Student: The nanobody is to cover a surface of helices and loops on a bacterial DUF4291 domain-containing protein.

The target sequence is: MQRQILAAYDSEGIYVYQAFKPSIAEEALRKGTFGKGFNMERMTWIKPSFGWMLYRSGYATKHRQESILKIKLTHEGFQEILKQAIPTSFDRDIFASERDWKRSLDKSEVRYQWDPDRDLSLRRLEHRALQLGIRGSVVQSYANNWIIKVEEVTQLARDIQNAIKNKSKEMPQTPEEKVLQVSKDIEKFLRITHENSLNRY

The starting nanobody is: QVQLVESGGGLVQAGDSLRLSCAASGRDFTVFAMGWFRQAPGKERERVASINWLSGITDYADSVKGRFTISRDNAKRTLYLQMNTLKPEDTAVYYCAAREGGKWDYWGQGTQVTVSS

Predicted structure:
Amino acid sequence: MQRQILAAYDSEGIYVYQAFKPSIAEEALRKGTFGKGFNMERMTWIKPSFGWMLYRSGYATKHRQESILKIKLTHEGFQEILKQAIPTSFDRDIFASERDWKRSLDKSEVRYQWDPDRDLSLRRLEHRALQLGIRGSVVQSYANNWIIKVEEVTQLARDIQNAIKNKSKEMPQTPEEKVLQVSKDIEKFLRITHENSLNRY
Amino acid sequence: QVQLVESGGGLVQAGDSLRLSCAASGRDFTVFAMGWFRQAPGKERERVASINWLSGITDYADSVKGRFTISRDNAKRTLYLQMNTLKPEDTAVYYCAAREGGKWDYWGQGTQVTVSS
Repeated sequence: MQRQILAAYDSEGIYVYQAFKPSIAEEALRKGTFGKGFNMERMTWIKPSFGWMLYRSGYATKHRQESILKIKLTHEGFQEILKQAIPTSFDRDIFASERDWKRSLDKSEVRYQWDPDRDLSLRRLEHRALQLGIRGSVVQSYANNWIIKVEEVTQLARDIQNAIKNKSKEMPQTPEEKVLQVSKDIEKFLRITHENSLNRY
Repeated sequence: QVQLVESGGGLVQAGDSLRLSCAASGRDFTVFAMGWFRQAPGKERERVASINWLSGITDYADSVKGRFTISRDNAKRTLYLQMNTLKPEDTAVYYCAAREGGKWDYWGQGTQVTVSS
């Protein structure tokens, strides 16, 4: 329903998540960016939502997703990714025809989709989470120029899963996510919705 | 409201080059795409080239691929069409257009391009 970019960010940059097999994640943690084992020739997906990352990776238990990285990007790099994004499915409010859409998608190095966001228990939320697929020169810029730091949150994910299994009344502390403001052009192209069109504030 | 004003048309010889410009104005205007269309006498208007305004992704009619180049300057809100290796078949009124949604809603007045042999 609502499409808003909810993310952890500060004045320096914005966090996104990816999950990989341990060997790729270990190299990235050691180098501070992707290195040996990471395939620059394939599309890779970044997600601002921690809850979505938990869902997608099964709390870091799924095959080839046993390690979750929390990656801080420059704001400029994230904005550059958003500017290139083409929706993964035909949107007649953005494109004049399916042919125009498909041609744009085939040429683009960034694509986006909105999926139902998830809480820490993996229940569907009423708002959607952004996923961004990046490839080609965008992946190279991402890895070489835009990553500020790489952290691992695999144990946090597993601690959350254990807290849920044990019906603990206390959850591990997780990053606060808040609405990321973007330009009007980006809002229109990504089909970002405002929380409420009524002027309550 | 969006206003589009074309310039750069004229009379040229076959094989020559010509550059069209389209200045866009209007407060708080956001468009998904801009493009160039053309209409020869007695013919239907046809799309020549378009550019996704934010991403810069371009698309061309087959008849102009390799000869025409669309570009934009977002800061100046200006669209360009560089037309190389012009042919008499390129003779038409050229229109700048903008798409705020799924349809081309805004149009310029047009600029004449005439290519003589």

Tutor: All structures and binding effects here are computed, so experiments might tell a different story. Numbering runs sequentially along each chain, without an antibody scheme. Each step swaps a binder residue in the best design so far. The starting design has no reliable placement on the target, so its contacts are unknown.

Student: Is p.Leu54Asn, in CDR2, a gain-of-affinity substitution?

Tutor: No, it reduces predicted affinity. The placement stays uncertain, so any cost of trading a hydrophobic side chain for a polar amide is conjecture.

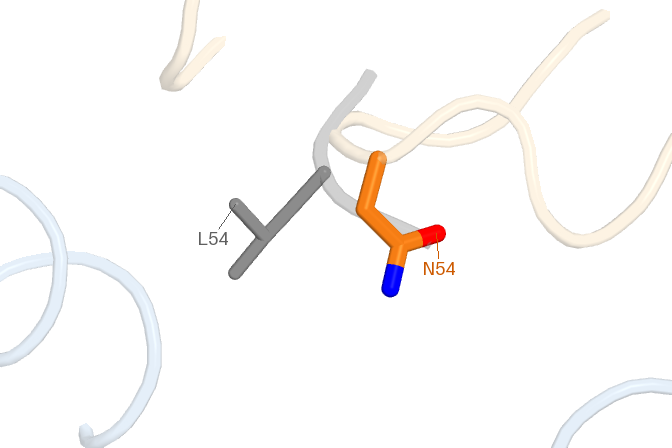
p.Leu54Asn, with the old binder overlaid on the new pose and no target residue near enough to draw; close-ups show old side chains gray, new ones orange and target residues blue. In every panel, a dashed line is a polar contact in that particular model; the discussion ignores those that don't recur across predictions.

Student: Good or bad for binding: p.Glu100Tyr, putting an aromatic ring at an acidic CDR3 position with no known partner?

Tutor: Bad, by prediction. No dependable pose emerges, though losing the negative charge could matter.

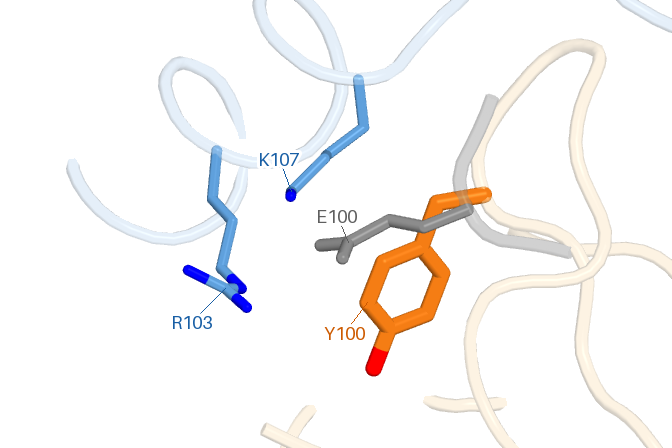
p.Glu100Tyr near target Arg103 and Lys107, with the old binder overlaid on the new pose.

Student: Is p.Leu54Ala, trimming that CDR2 leucine to a methyl group, likely to be harmful to binding?

Tutor: Yes, likely harmful. The pose is still unresolved, but alanine offers much less hydrophobic surface to bury.

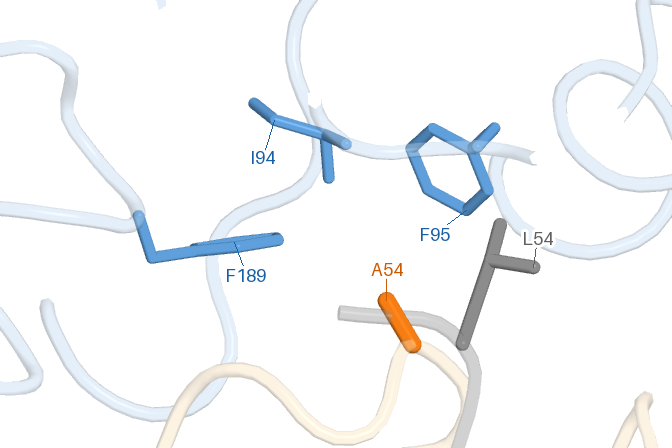
p.Leu54Ala near target Ile94, Phe95 and Phe189, with the old binder overlaid on the new pose.

Student: Would p.Gly102Lys, at another CDR3 position without known contacts, be considered affinity-maturing?

Tutor: No, it erodes predicted affinity, and the binder remains unplaced. Glycine allows backbone shapes that lysine disfavors, which the loop may need.

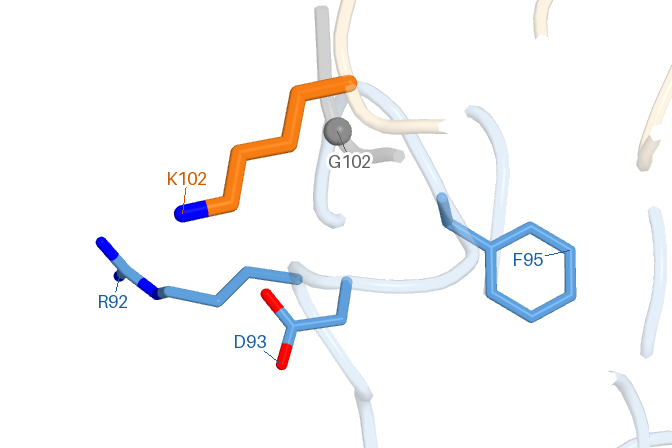
p.Gly102Lys with target Arg92, Asp93 and Phe95.

Student: What happens to binding with p.Ile57Asn, in CDR2, where the isoleucine's partners are also unknown?

Tutor: It likely goes down. Hydrophobic bulk is lost, but there is no trustworthy pose to confirm that as the cause.

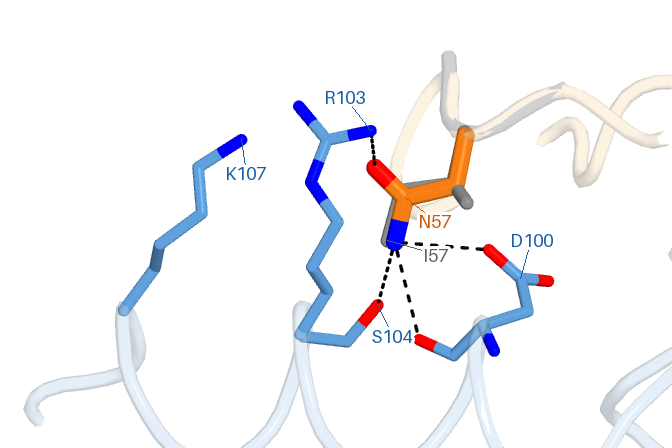
p.Ile57Asn near target Asp100, Arg103, Ser104 and Lys107, with the old binder overlaid on the new pose.

Student: Which direction does binding move with p.Arg99Asn, replacing an unplaced CDR3 arginine?

Tutor: Downward, in the prediction. Asparagine is shorter and neutral, but with the docking still uncertain, no contact explains the drop.

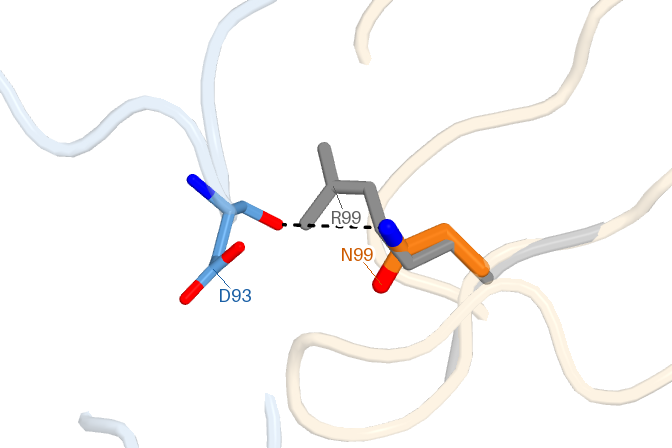
p.Arg99Asn near target Asp93, with the old binder overlaid on the new pose.

Student: Is p.Leu54Val, which keeps that CDR2 position hydrophobic, a gain-of-affinity substitution?

Tutor: No, computed affinity falls, again without a settled pose. Asparagine, alanine and valine all trail leucine, suggesting that both reach and hydrophobicity matter here.

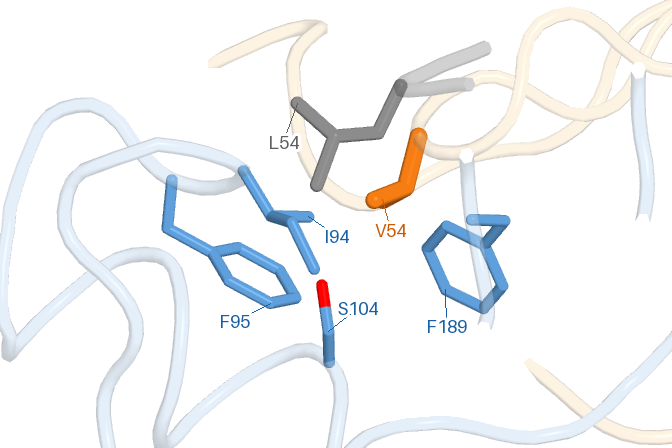
p.Leu54Val near target Ile94, Phe95, Ser104 and Phe189, with the old binder overlaid on the new pose.

Student: Good or bad for binding: p.Glu100Asp, shortening the CDR3 glutamate by one carbon?

Tutor: Good, by prediction, and this becomes the best design so far. The binder now docks reliably, with its Asp100 forming a salt bridge to target Lys188. The shorter, less flexible side chain may hold its charge in a better spot.

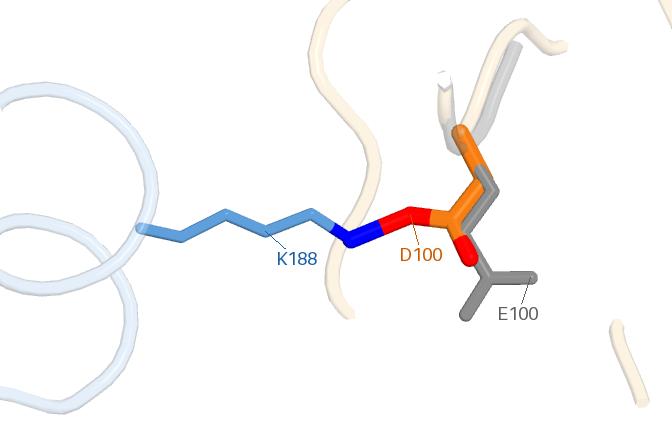
p.Glu100Asp with target Lys188.

Student: Is p.Asp59Glu likely to be harmful? This CDR2 aspartate forms salt bridges with target Arg103 and Lys107, rests against that arginine, and lies near the target's own negatively charged Asp100.

Tutor: Yes, likely harmful, and the pose becomes uncertain. The charge is unchanged, so the extra length probably misaligns the salt bridges or brings the two acids closer.

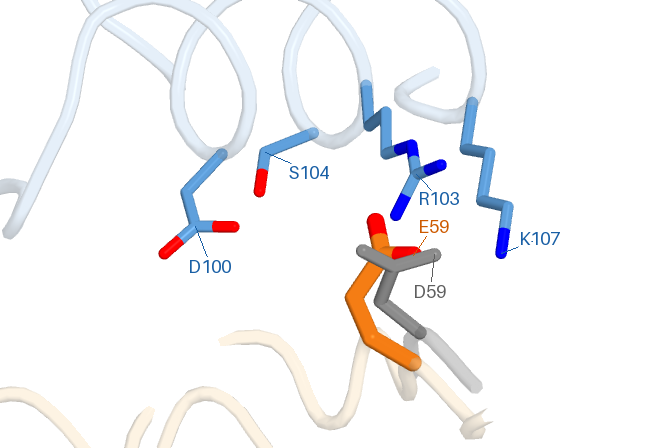
p.Asp59Glu with target Asp100, Arg103, Ser104 and Lys107.

Student: Would p.Asp100Asn, at the binder aspartate paired with target Lys188, be considered affinity-maturing?

Tutor: No, it erodes predicted affinity severely, and the reliable docking is lost. Asparagine has nearly the same shape but cannot form a salt bridge, which points to the charge as the key.

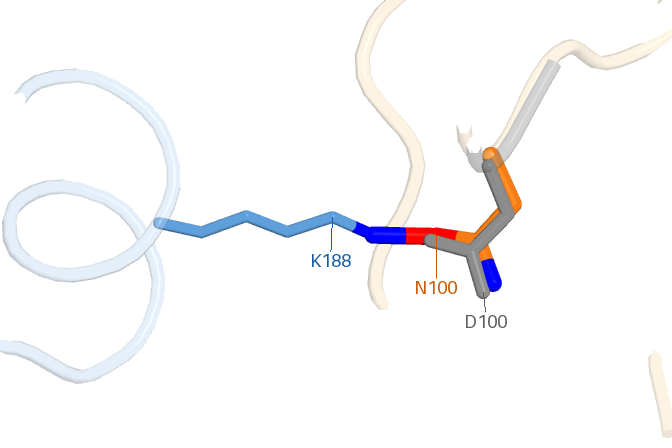
p.Asp100Asn with target Lys188.

Student: What happens to binding with p.Thr30Gln? This CDR1 threonine lies against target Asp185 and Lys188, hydrogen-bonding to the aspartate and, through its backbone, to the lysine.

Tutor: It likely goes down a long way, leaving no dependable pose. Glutamine can also hydrogen-bond, but may be too long and flexible for such close quarters.

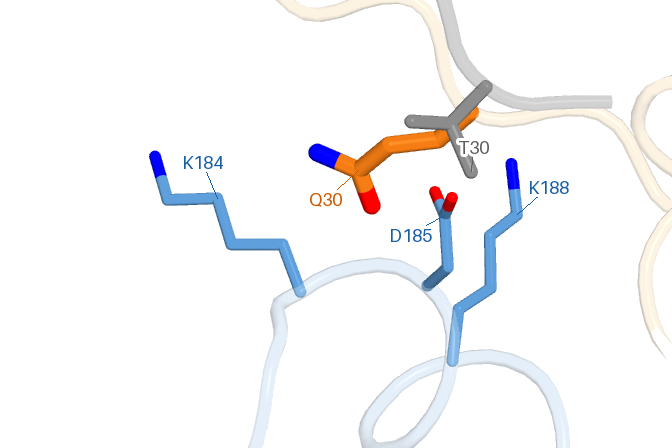
p.Thr30Gln with target Lys184, Asp185 and Lys188.

Student: Which direction does binding move with p.Thr58Val, in CDR2, where the backbone hydrogen-bonds to target Lys107?

Tutor: Downward, as modelled. The backbone bond survives, so the contacts don't explain it. Valine replaces a hydroxyl with a methyl, and perhaps that hydroxyl supports the loop or favors contact with water.

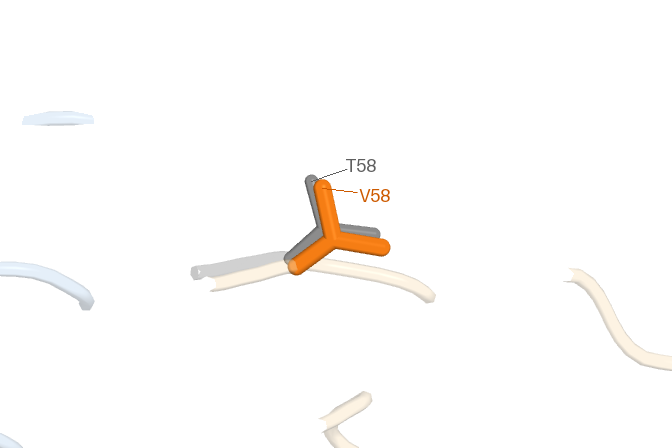
p.Thr58Val, with no target residue near enough to draw.

Student: Is p.Ser55Ala a gain-of-affinity substitution? This CDR2 serine only grazes target Lys83 and Gln84.

Tutor: No, it reduces predicted affinity sharply, and the placement becomes unreliable. Such light contact hardly accounts for that, so the hydroxyl may help shape the CDR2 turn.

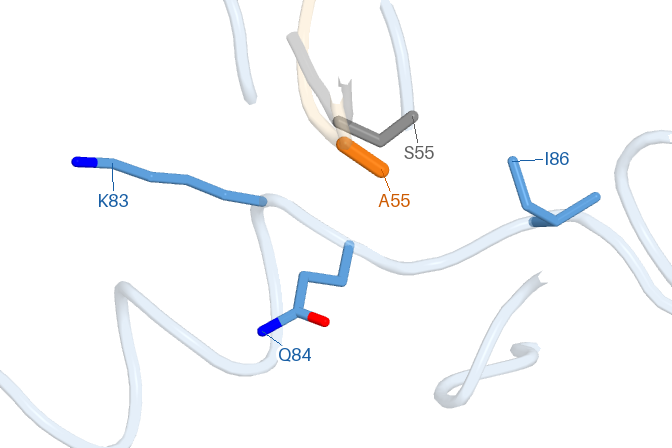
p.Ser55Ala near target Lys83, Gln84 and Ile86, with the variant overlaid on the earlier pose.

Student: Good or bad for binding: p.Ser55Ile, giving that lightly touching position more bulk?

Tutor: Very bad, by prediction, with the pose again in doubt. Small and large nonpolar replacements both fare poorly, so their shared loss of the hydroxyl is a plausible cause.

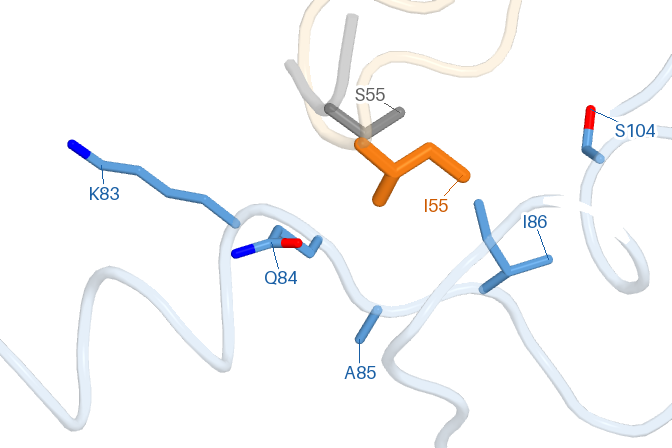
p.Ser55Ile near target Lys83, Gln84, Ala85, Ile86 and Ser104, with the variant overlaid on the earlier pose.

Student: Is p.Asn52Leu likely to be harmful? This CDR2 asparagine sits against target Phe189.

Tutor: No, likely very beneficial, and it joins p.Glu100Asp in the best design so far. Leu52 nestles against target Phe95 instead, and a hydrocarbon probably suits these aromatic surroundings better than an amide that must shed water. Elsewhere, the binder's framework Arg47 gains a salt bridge to target Asp100, while binder Thr30 loses its contact with Asp185 and its backbone bond to Lys188. That rearrangement may contribute too.

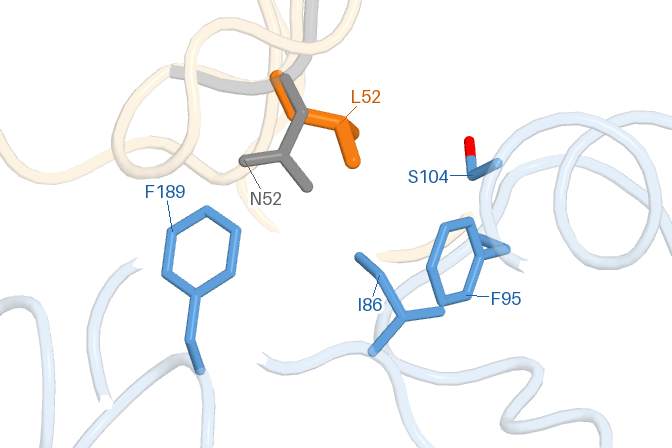
p.Asn52Leu with target Ile86, Phe95, Ser104 and Phe189.

Student: Would p.Arg99Leu be considered affinity-maturing? The CDR3 arginine now hydrogen-bonds to the backbone of target Ile94 and leans on Phe95 and Ala96.

Tutor: Yes, it matures predicted affinity, and the swap is kept. Leu99 only brushes target Ile94 and Ala96, but binder Gly102 gains a backbone-to-backbone hydrogen bond with target Asp93, and Thr30 recovers its backbone bond to Lys188. A smaller, nonpolar residue may let the loops settle against this hydrophobic stretch. Since asparagine fared worse here, albeit in the starting design, simply removing arginine seems insufficient.

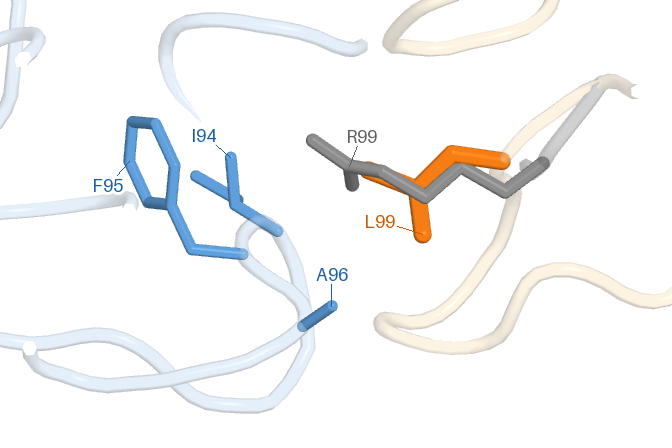
p.Arg99Leu with target Ile94, Phe95 and Ala96.

Student: Which design is best overall?

Tutor: The one carrying p.Asn52Leu + p.Arg99Leu + p.Glu100Asp. It has a confidently modelled interface and is predicted to bind far better than the start.

Its sequence is: QVQLVESGGGLVQAGDSLRLSCAASGRDFTVFAMGWFRQAPGKERERVASILWLSGITDYADSVKGRFTISRDNAKRTLYLQMNTLKPEDTAVYYCAALDGGKWDYWGQGTQVTVSS

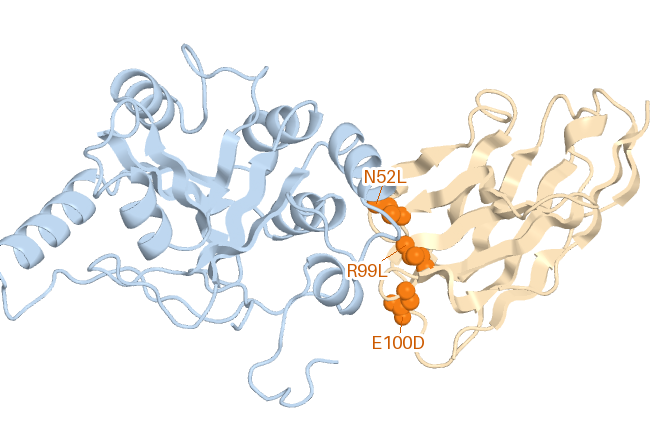
The whole final complex, with the target pale blue, the binder pale orange and the side chains that differ from the start as orange spheres.

Student: What does this target want from a binder?

Tutor: The predictions favor hydrophobic packing combined with well-placed charges. For packing, binder Leu52 meets target Phe95, and Phe32 meets Ile94, Lys188 and Phe189. Binder Leu54 covers target Lys83, Asp185, Ile186 and Phe189, while Ile57 covers Ile86, Lys107 and Ser108. Leucine is also preferred at binder position 99, despite its light contact.

For charge, they favor short acids: binder Asp100 facing target Lys188, and binder Asp59 facing Arg103 and Lys107. Binder Asp28 also pairs with target Lys184, and binder Arg47 with target Asp100, though neither is probed by a swap. Binder Thr30, Thr58 and Gly102 supply backbone hydrogen bonds and, like Ser55, outperform their tested replacements.

The predictions argue against lengthening the acids at binder positions 59 and 100, neutralizing 100, making 54 or 57 smaller or polar, enlarging 30 or 102, and removing the hydroxyl at 55 or 58. The evidence at 54, 57 and 102 is less certain, because those comparisons lack a reliable pose.